# Swapping antibody side chains against a bacterial DUF488 domain-containing protein

The target, a bacterial DUF488 domain-containing protein: MTVRIVRLGTPRAADEGLRVGTVRRPPRGVPKSEFASRDFYDVWYPALSPSPELVAQALHATDEKQWRAFVRHFRKEMAEPDASRTLDLLAALSHQTNFSVGCYCEDEARCHRSVLRELLAERGAVID

The starting antibody Fv, with heavy and light chains each numbered sequentially: VH: QVQLVQSGAEVKKPGSSVKVSCKASGGTSTHLLIHWVRQAPGQGLEWMGIIFSKYGVVYYNQRFKGRVTITADESTSTAYMELSSLRSEDTAVYYCARIDEYDDNALVNHVWGQGTLVTVSS VL: DIVMTQTPLSLSVTPGQPASISCRSSQSVNEFYLFYGPHWYLQKPGQSPQLLIYEISNRASGVPDRFSGSGSGTDFTLKISRVEAEDVGVYYCMQFSKGLYTFGQGTKLEIK

Predicted structure:
């Protein structure tokens, strides 16, 4: 049993399980009834995504120093009780069932899902 | 509604500096997300940079590298833009603006200050 | 850097006639999740810019329905179905990409 870190909108693995969209906004220009069938996500969970201001900060980040500042601020947001407890829950569930979390960005190294990977690993998640 | 009120017009000599203020009022947050944009006489709009006061982060247009400093004071809800080593080409109206969307679920009203004319002449 | 190219740069229109302004970006925009623009602004004579259209096609509060926006990819259009005297000014498209906000050169609309 494992959690995967995926790019939303990419083809699903055969045993991926529930795909959780950890993004601030739903995909634009896609009818809600098609989110799952077009491989975006099955469940929308924005509480594990950056706040709107922090999304804007990430989009403005153009060098390594600016990206590290975003990561530091996002980790601070994910340390708030509700987000932290949800991450604890997801890490525990990764031992019991298959599922995935993800975001839209092409490059994981420049997306908050890379930070979610680290946060889940720190909590002992089984990550594929 | 957020309103942005800027400091008054200034006349400066080449080589000096100018600091323009932008006071925000009517918002629901103490955090400032403020852009600075300038417009030379008879010319278009040019983006200068943005401050995210919540995290103390500022990003600049590289065209102004090393000459612009953007700051904020959350206690007075005021953002500042300082441009140094002024040249005649820096004569422009300088605007502060809120033009990023902060809340996905609200209709966005982008808000601009009234503008501050800075004249650089010898 | 992204370049936003507006055409025409100047437009003279008889009142009641339609007008169309094009904005072309040098780089494609992903409309699904990372970027929502361009936006369109009107700067009336002696005034600050004011938002007309946000996120390609949405009218800002108080903007008449004779204004509409459309487009995708790199090509975007602002249309005014019937130009009125109050529409005089300079129209700018604005795009966010790769950490920068970029304005088009502006399109001056005058009444003929």
């Amino acid at each position: 049993m494992t959690v995967r870190i995926v790019r939303l909108g990419t083809p699903r693995a055969a045993d991926e399980g529930l795909r959780v969209g950890t993004v601030r906004r739903p995909p634009r220009g896609v009818p809600k009834s098609e989110f799952a069938s077009r491989d975006f996500y099955d469940v929308w969970y924005p509480a594990l995504s950056p706040s709107p201001e922090l999304v804007a900060q990430a989009l403005h980040a153009t060098d390594e120093k600016q990206w590290r500042a975003f990561v530091r601020h996002f980790r601070k947001e994910m340390a708030e009780p509700d987000a932290s407890r949800t991450l604890d829950l997801l890490a525990a569930l990764s031992h019991q069932t298959n599922f995935s979390v993800g975001c839209y960005c092409e490059d994981e190294a420049r997306c908050h899902r890379s930070v979610l990977r680290e946060l889940l690993a720190e909590r002992g998640a089984v990550i594929d | 509604q957020v309103q942005l009120v800027q400091s008054g017009a200034e006349v400066k000599k080449p080589g000096s500096s100018v600091k323009v203020s932008c006071k925000a009022s009517g918002g629901t947050s103490t955090h400032l997300l403020i852009h600075w944009v300038r417009q030379a006489p008879g010319q278009g709009l040019e983006w200068m940079g943005i401050i995210f006061s919540k995290y103390g982060v500022v990003y600049y247009n590289q065209r102004f590298k090393g000459r612009v400093t953007i700051t904020a004071d959350e206690s007075t809800s005021t953002a500042y833009m300082e441009l140094s080593s002024l040249r005649s080409e820096d004569t422009a109206v300088y605007y502060c603006a809120r033009i990023d969307e902060y809340d996905d679920n609200a209709l966005v009203n982008h808000v601009w200050g009234q503008g501050t004319l800075v004249t650089v002449s010898s | 850097d992204i370049v936003m190219t507006q055409t025409p740069l100047s437009l003279s229109v008889t009142p009641g006639q339609p007008a169309s302004i094009s904005c072309r970006s040098s780089q494609s925009v992903n409309e699904f999740y990372l970027f929502y623009g361009p936006h369109w602004y009107l700067q009336k004579p002696g005034q600050s810019p004011q938002l007309l259209i946000y996120e390609i096609s949405n009218r800002a509060s108080g903007v008449p329905d004779r204004f509409s926006g459309s487009g995708s990819g790199t090509d975007f259009t602002l249309k005014i179905s019937r130009v009125e005297a109050e529409d005089v000014g300079v129209y700018y498209c604005m795009q966010f990409s790769k950490g920068l906000y970029t304005f088009g050169q502006g399109t001056k609309l005058e009444i003929k």

All structures and outcomes here were computed, and none was tested at the bench.

## 1. Light Y33E

The first candidate replaced light Tyr33 in CDR-L1 with glutamate. The starting antibody could not be placed reliably on the target, so the tyrosine had no known partners.

The predicted change in binding was a decrease, and the swap was dropped. The placement remained uncertain, leaving no contacts to explain why.

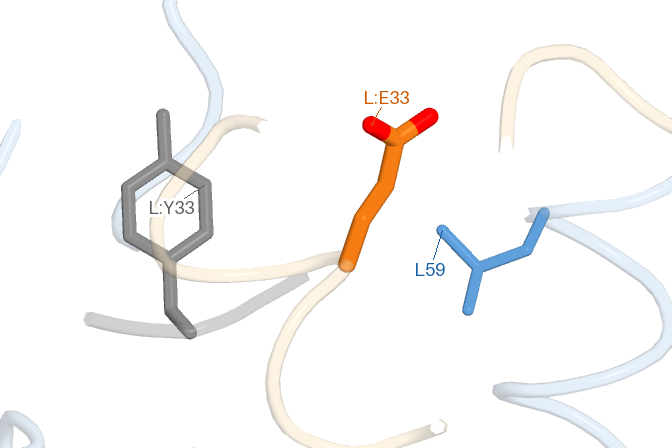
Light Y33E near target Leu59, with the old binder laid onto the new pose, the old side chain gray, the new one orange and target residues blue. In every panel, a dashed line is a polar contact in that particular model; some don't hold up in repeat predictions, and the text doesn't count them.

## 2. Light G99S

Light Gly99 in CDR-L3, also without known partners, became serine.

The variant's predicted affinity probably sank below that of the starting design, so glycine stayed. Serine restricts a backbone more than glycine does, but without a trustworthy pose that explanation was only a guess.

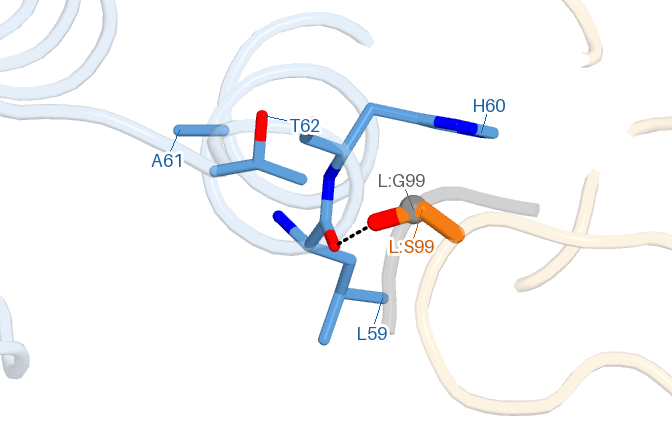
Light G99S beside target Leu59, His60, Ala61 and Thr62.

## 3. Heavy Y59S

This swap shrank heavy Tyr59 in CDR-H2 to serine, removing a ring whose contacts were likewise unknown.

With Y59S present, the antibody's hold was predicted to loosen, and tyrosine was retained. The ring may have supplied useful surface, although this complex was also too uncertain to read.

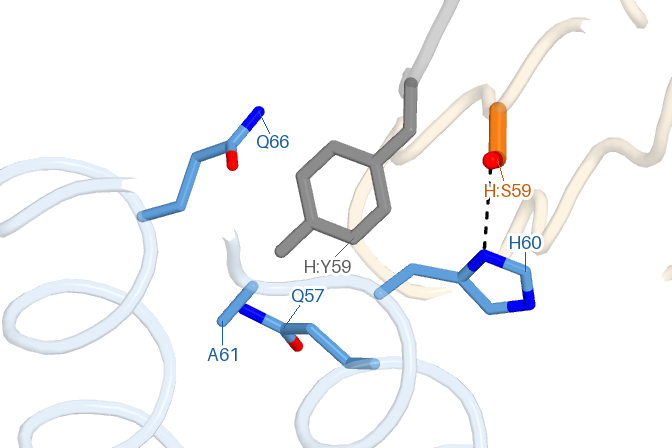
Heavy Y59S with target Gln57, His60, Ala61 and Gln66.

## 4. Heavy F52I

Heavy Phe52, another CDR-H2 residue with no established contacts, became isoleucine.

Taken alone, F52I was predicted to bind far more tightly than the start, and it became the best design so far. The antibody now had a defined pose, with heavy Ile52 resting against Glu53, Ala56 and Gln57 on a target helix. A compact, branched side chain probably fitted this face of the helix where a broad ring could not.

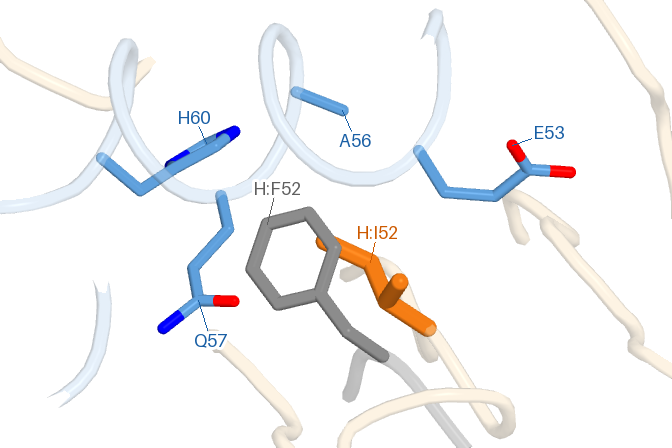
Heavy F52I with target Glu53, Ala56, Gln57 and His60.

## 5. Light Y101P

Light Tyr101 in CDR-L3 only grazed target Leu59 and His60. This candidate put proline there.

The computed change in binding was an increase, and Y101P was carried forward. Proline settled against target His60, while heavy Leu33 gained contact with target Ala56, and heavy Val57 and Tyr59 with target Gln57. Heavy Tyr102, light Phe32 and light Phe96 let go of target Arg25, Phe40 and Leu59, respectively. The smaller, stiffer residue may have helped the heavy chain sit closer to the helix.

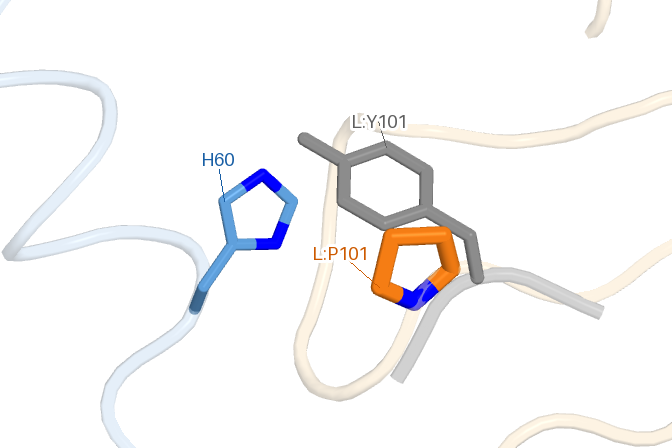
Light Y101P beside target His60, with the old binder laid onto the new pose.

## 6. Light Y33E

Glutamate was tried again at light Tyr33, which now lay against target Pro27, Val30, Phe40 and Tyr104 and hydrogen-bonded to target Arg38.

Modelled affinity probably stayed level with the best design so far, and the swap was not kept. Glutamate merely brushed target Tyr104 and Cys105, so the ring's contacts apparently mattered less than their extent suggested. The same swap had been unfavorable in the starting design, a reminder that effects depend on background.

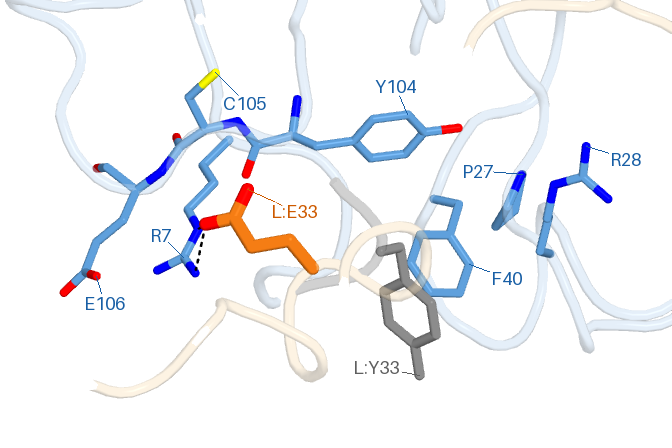
Light Y33E with target Arg7, Pro27, Arg28, Phe40, Tyr104, Cys105 and Glu106.

## 7. Heavy D100L

Heavy Asp100 in CDR-H3, which just reached target Ala56, became leucine.

With D100L present, the antibody's grip was expected to hold about steady, so aspartate remained. Leucine found no consistent partner. Elsewhere, gains such as heavy Ile50 against target His60 may have offset losses such as the backbone hydrogen bond between light Gly99 and target Leu59.

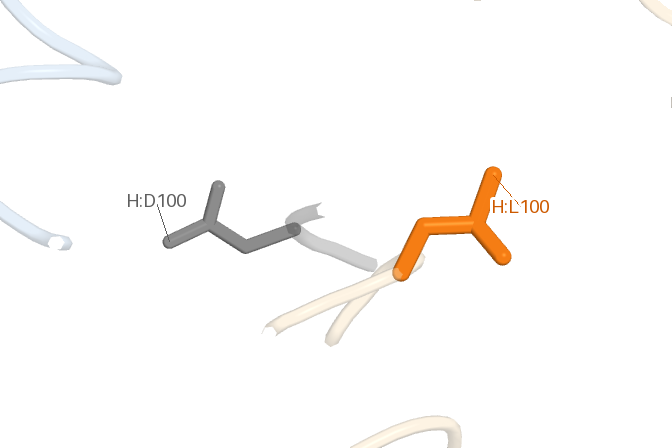
Heavy D100L, with the old binder laid onto the new pose and no target residue near enough to draw.

## 8. Heavy V57Q

Heavy Val57 in CDR-H2 leaned on the target's Gln57. It was exchanged for the longer, polar glutamine.

By prediction, V57Q alone may well have bound less tightly than the best design so far, and it was dropped. Glutamine still met target Gln57 and also reached target His73, but heavy Leu33 lost target Ala56. The extra reach perhaps failed to repay the cost of confining a flexible, polar side chain.

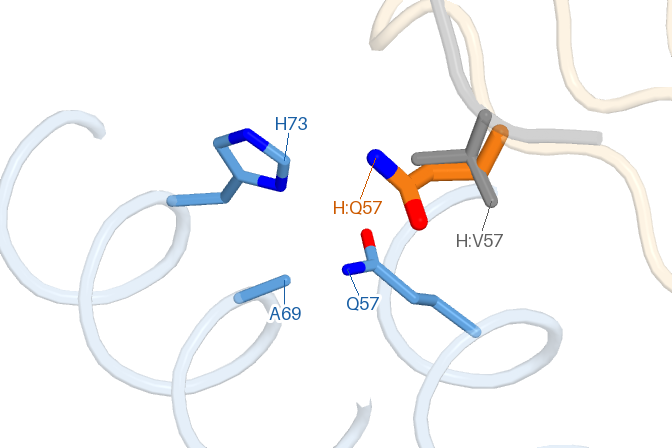
Heavy V57Q with target Gln57, Ala69 and His73.

## 9. Heavy Y55L

Leucine replaced heavy Tyr55 in CDR-H2, which contacted target Glu53, Leu54 and His73 and hydrogen-bonded to target Glu77.

The predicted change in binding was essentially none, and tyrosine stayed. Leucine covered target Glu53, Leu54 and Gln57, while heavy Lys54 switched its salt bridge from target Glu77 to Glu53. Hydrophobic bulk, helped by rearranged polar contacts, seemed able to stand in for the ring and its hydroxyl.

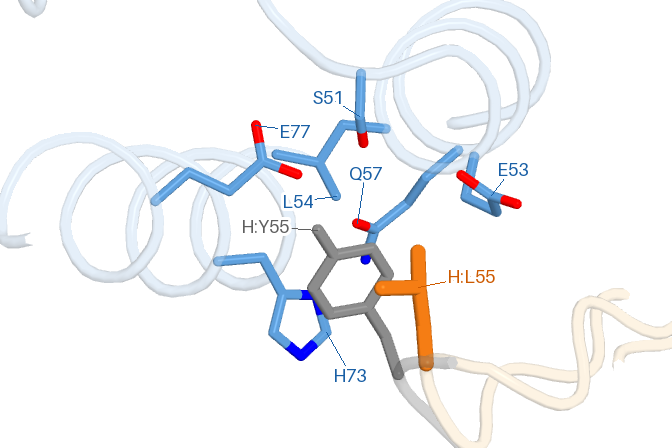
Heavy Y55L with target Ser51, Glu53, Leu54, Gln57, His73 and Glu77.

## 10. Heavy K54Y and heavy Y59N

Two CDR-H2 swaps came together. Heavy Lys54, which touched target Glu53 and formed a salt bridge with Glu77, became tyrosine. Heavy Tyr59, which spanned target Gln57, His60, Ala61 and Gln66, became asparagine.

The variant's predicted affinity probably sank far below the best design so far, and both swaps were discarded. Heavy Tyr54 made no lasting contact, while heavy Asn59 hydrogen-bonded to target Gln66 and the backbone of target His60. Losing the salt bridge, the ring's broad surface or both could have been responsible.

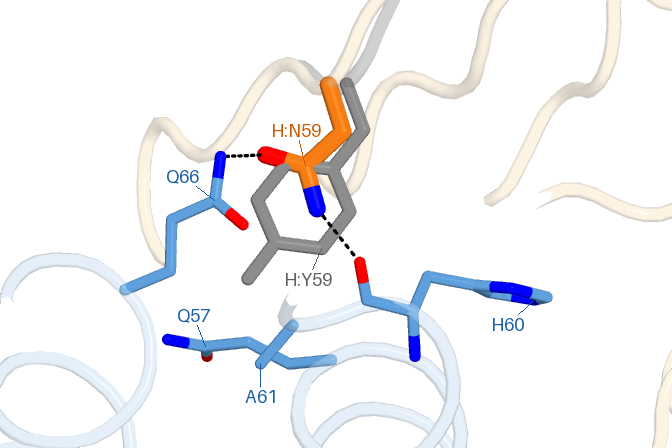
Heavy Y59N with target Gln57, His60, Ala61 and Gln66.

## 11. Heavy Y59Q and light P101R

Heavy Tyr59, lying across that same patch, became glutamine, and light Pro101, against target His60, became arginine.

With both present, the hold was predicted to loosen sharply, so neither was kept. Heavy Gln59 touched target His60 and hydrogen-bonded to target Gln66, and light Arg101 hydrogen-bonded to target His60. New hydrogen bonds apparently could not replace the fit of the two rings, though the blame could not be assigned to either swap.

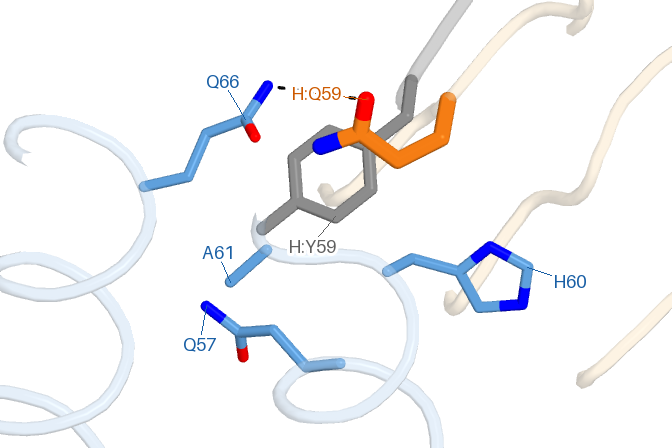
Heavy Y59Q with target Gln57, His60, Ala61 and Gln66.

## 12. Heavy V57H

Heavy Val57, still resting on target Gln57, was changed to histidine.

On its own, V57H was modelled as binding far less tightly than the best design so far, and valine stayed. Histidine contacted target Gln57 and His73 and hydrogen-bonded to the former. Meanwhile, light Tyr36 lost target Arg25, and light Gly99 lost its hydrogen bond to target His60. As with glutamine, a larger polar residue here may have disturbed the wider fit.

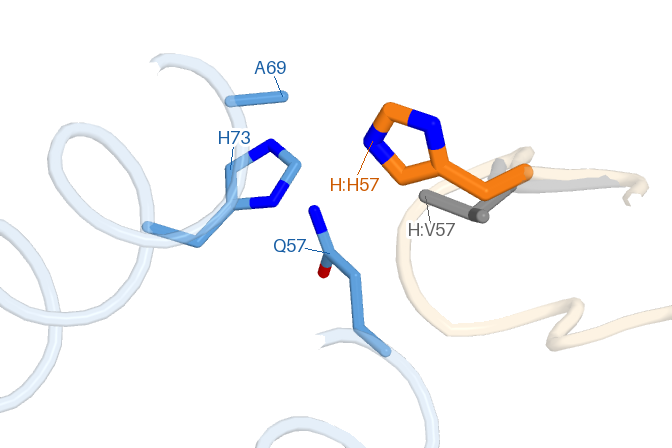
Heavy V57H with target Gln57, Ala69 and His73.

## 13. Light E55Y and light L100Y

Tyrosine replaced both light Glu55 in CDR-L2, which formed salt bridges with target Arg25 and Arg28, and light Leu100 in CDR-L3, which skimmed target Thr62.

The computed change in binding was negligible, and the pair was left behind. Light Tyr55 lay against target Arg28, while light Tyr100 only brushed target His60 and Thr62. Gains elsewhere, including heavy His35 and Ile50 against target His60, may have balanced the lost salt bridges.

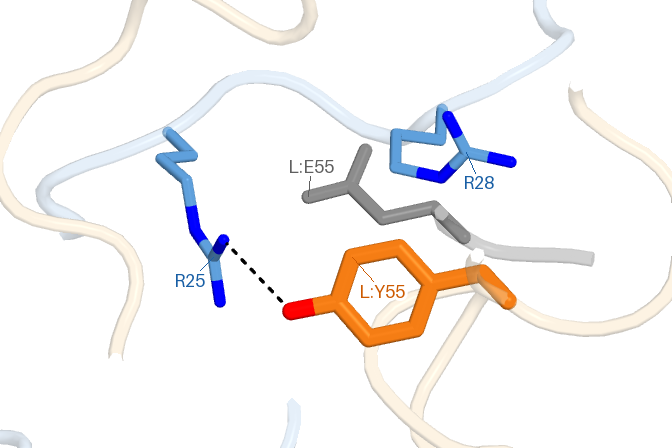
Light E55Y with target Arg25 and Arg28.

## 14. Heavy A106L and light L34D

Heavy Ala106 in CDR-H3, which had no regular partner, became leucine. Light Leu34 in CDR-L1, which touched target Cys105, became aspartate.

Predicted affinity probably rose above the best design so far, and both swaps were kept. Heavy Leu106 only grazed target Arg24, Arg25 and Pro26, and light Asp34 had no stable contact. However, heavy Asp100 now pressed on target Ala56 and hydrogen-bonded to target His60, and the backbone of light Glu31 hydrogen-bonded to target Arg7, although light Tyr36 lost target Arg25. The benefit may have come from loops resettling, and neither swap could be credited alone.

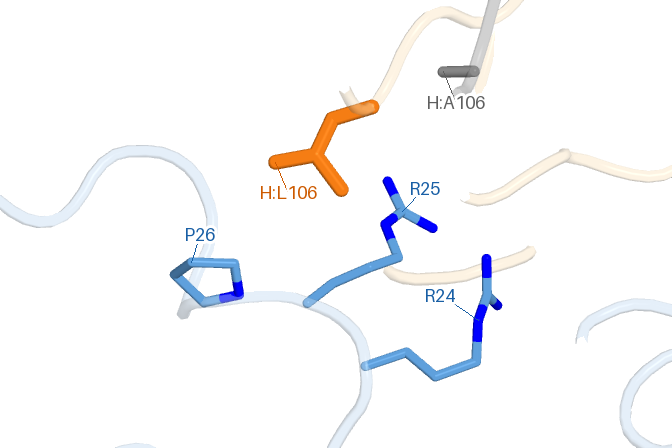
Heavy A106L near target Arg24, Arg25 and Pro26, with the old binder laid onto the new pose.

## What the target wanted from a binder

Candidate 14 was the best overall, carrying heavy F52I and A106L with light L34D and Y101P. It had a confidently modelled interface and was predicted to bind far better than the start.

Its sequence: VH: QVQLVQSGAEVKKPGSSVKVSCKASGGTSTHLLIHWVRQAPGQGLEWMGIIISKYGVVYYNQRFKGRVTITADESTSTAYMELSSLRSEDTAVYYCARIDEYDDNLLVNHVWGQGTLVTVSS VL: DIVMTQTPLSLSVTPGQPASISCRSSQSVNEFYDFYGPHWYLQKPGQSPQLLIYEISNRASGVPDRFSGSGSGTDFTLKISRVEAEDVGVYYCMQFSKGLPTFGQGTKLEIK

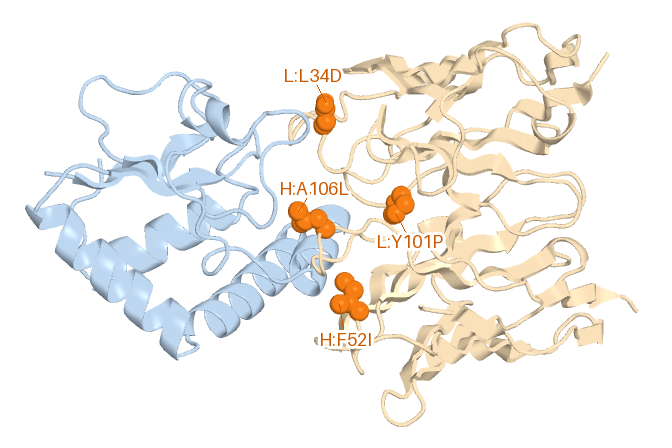
The whole final complex, with the target pale blue, the binder pale orange and side chains that differ from the start as orange spheres.

The predictions favored a close fit along the target helix from Glu53 to His60. The clearest preferences were for compact, nonpolar side chains: isoleucine at heavy 52 against target Glu53, Ala56 and Gln57, valine at heavy 57 against target Gln57, and proline at light 101 against target His60. Tyrosine at heavy 59 also looked valuable, since every candidate lacking it fared worse, though two carried another swap. Lysine at heavy 54, facing the target's glutamates, was supported only by a double swap.

Other positions seemed more forgiving. Heavy 55 accepted leucine as well as tyrosine, and light 33 tolerated glutamate once the pose was established. The salt bridges from light Glu55 to the target's arginines could be given up in the one combination tried.

The predictions argued against a phenylalanine ring at heavy 52, larger polar residues at heavy 57 and smaller polar residues at heavy 59. Around this helix, they favored preserving snug packing over trading it for new hydrogen bonds.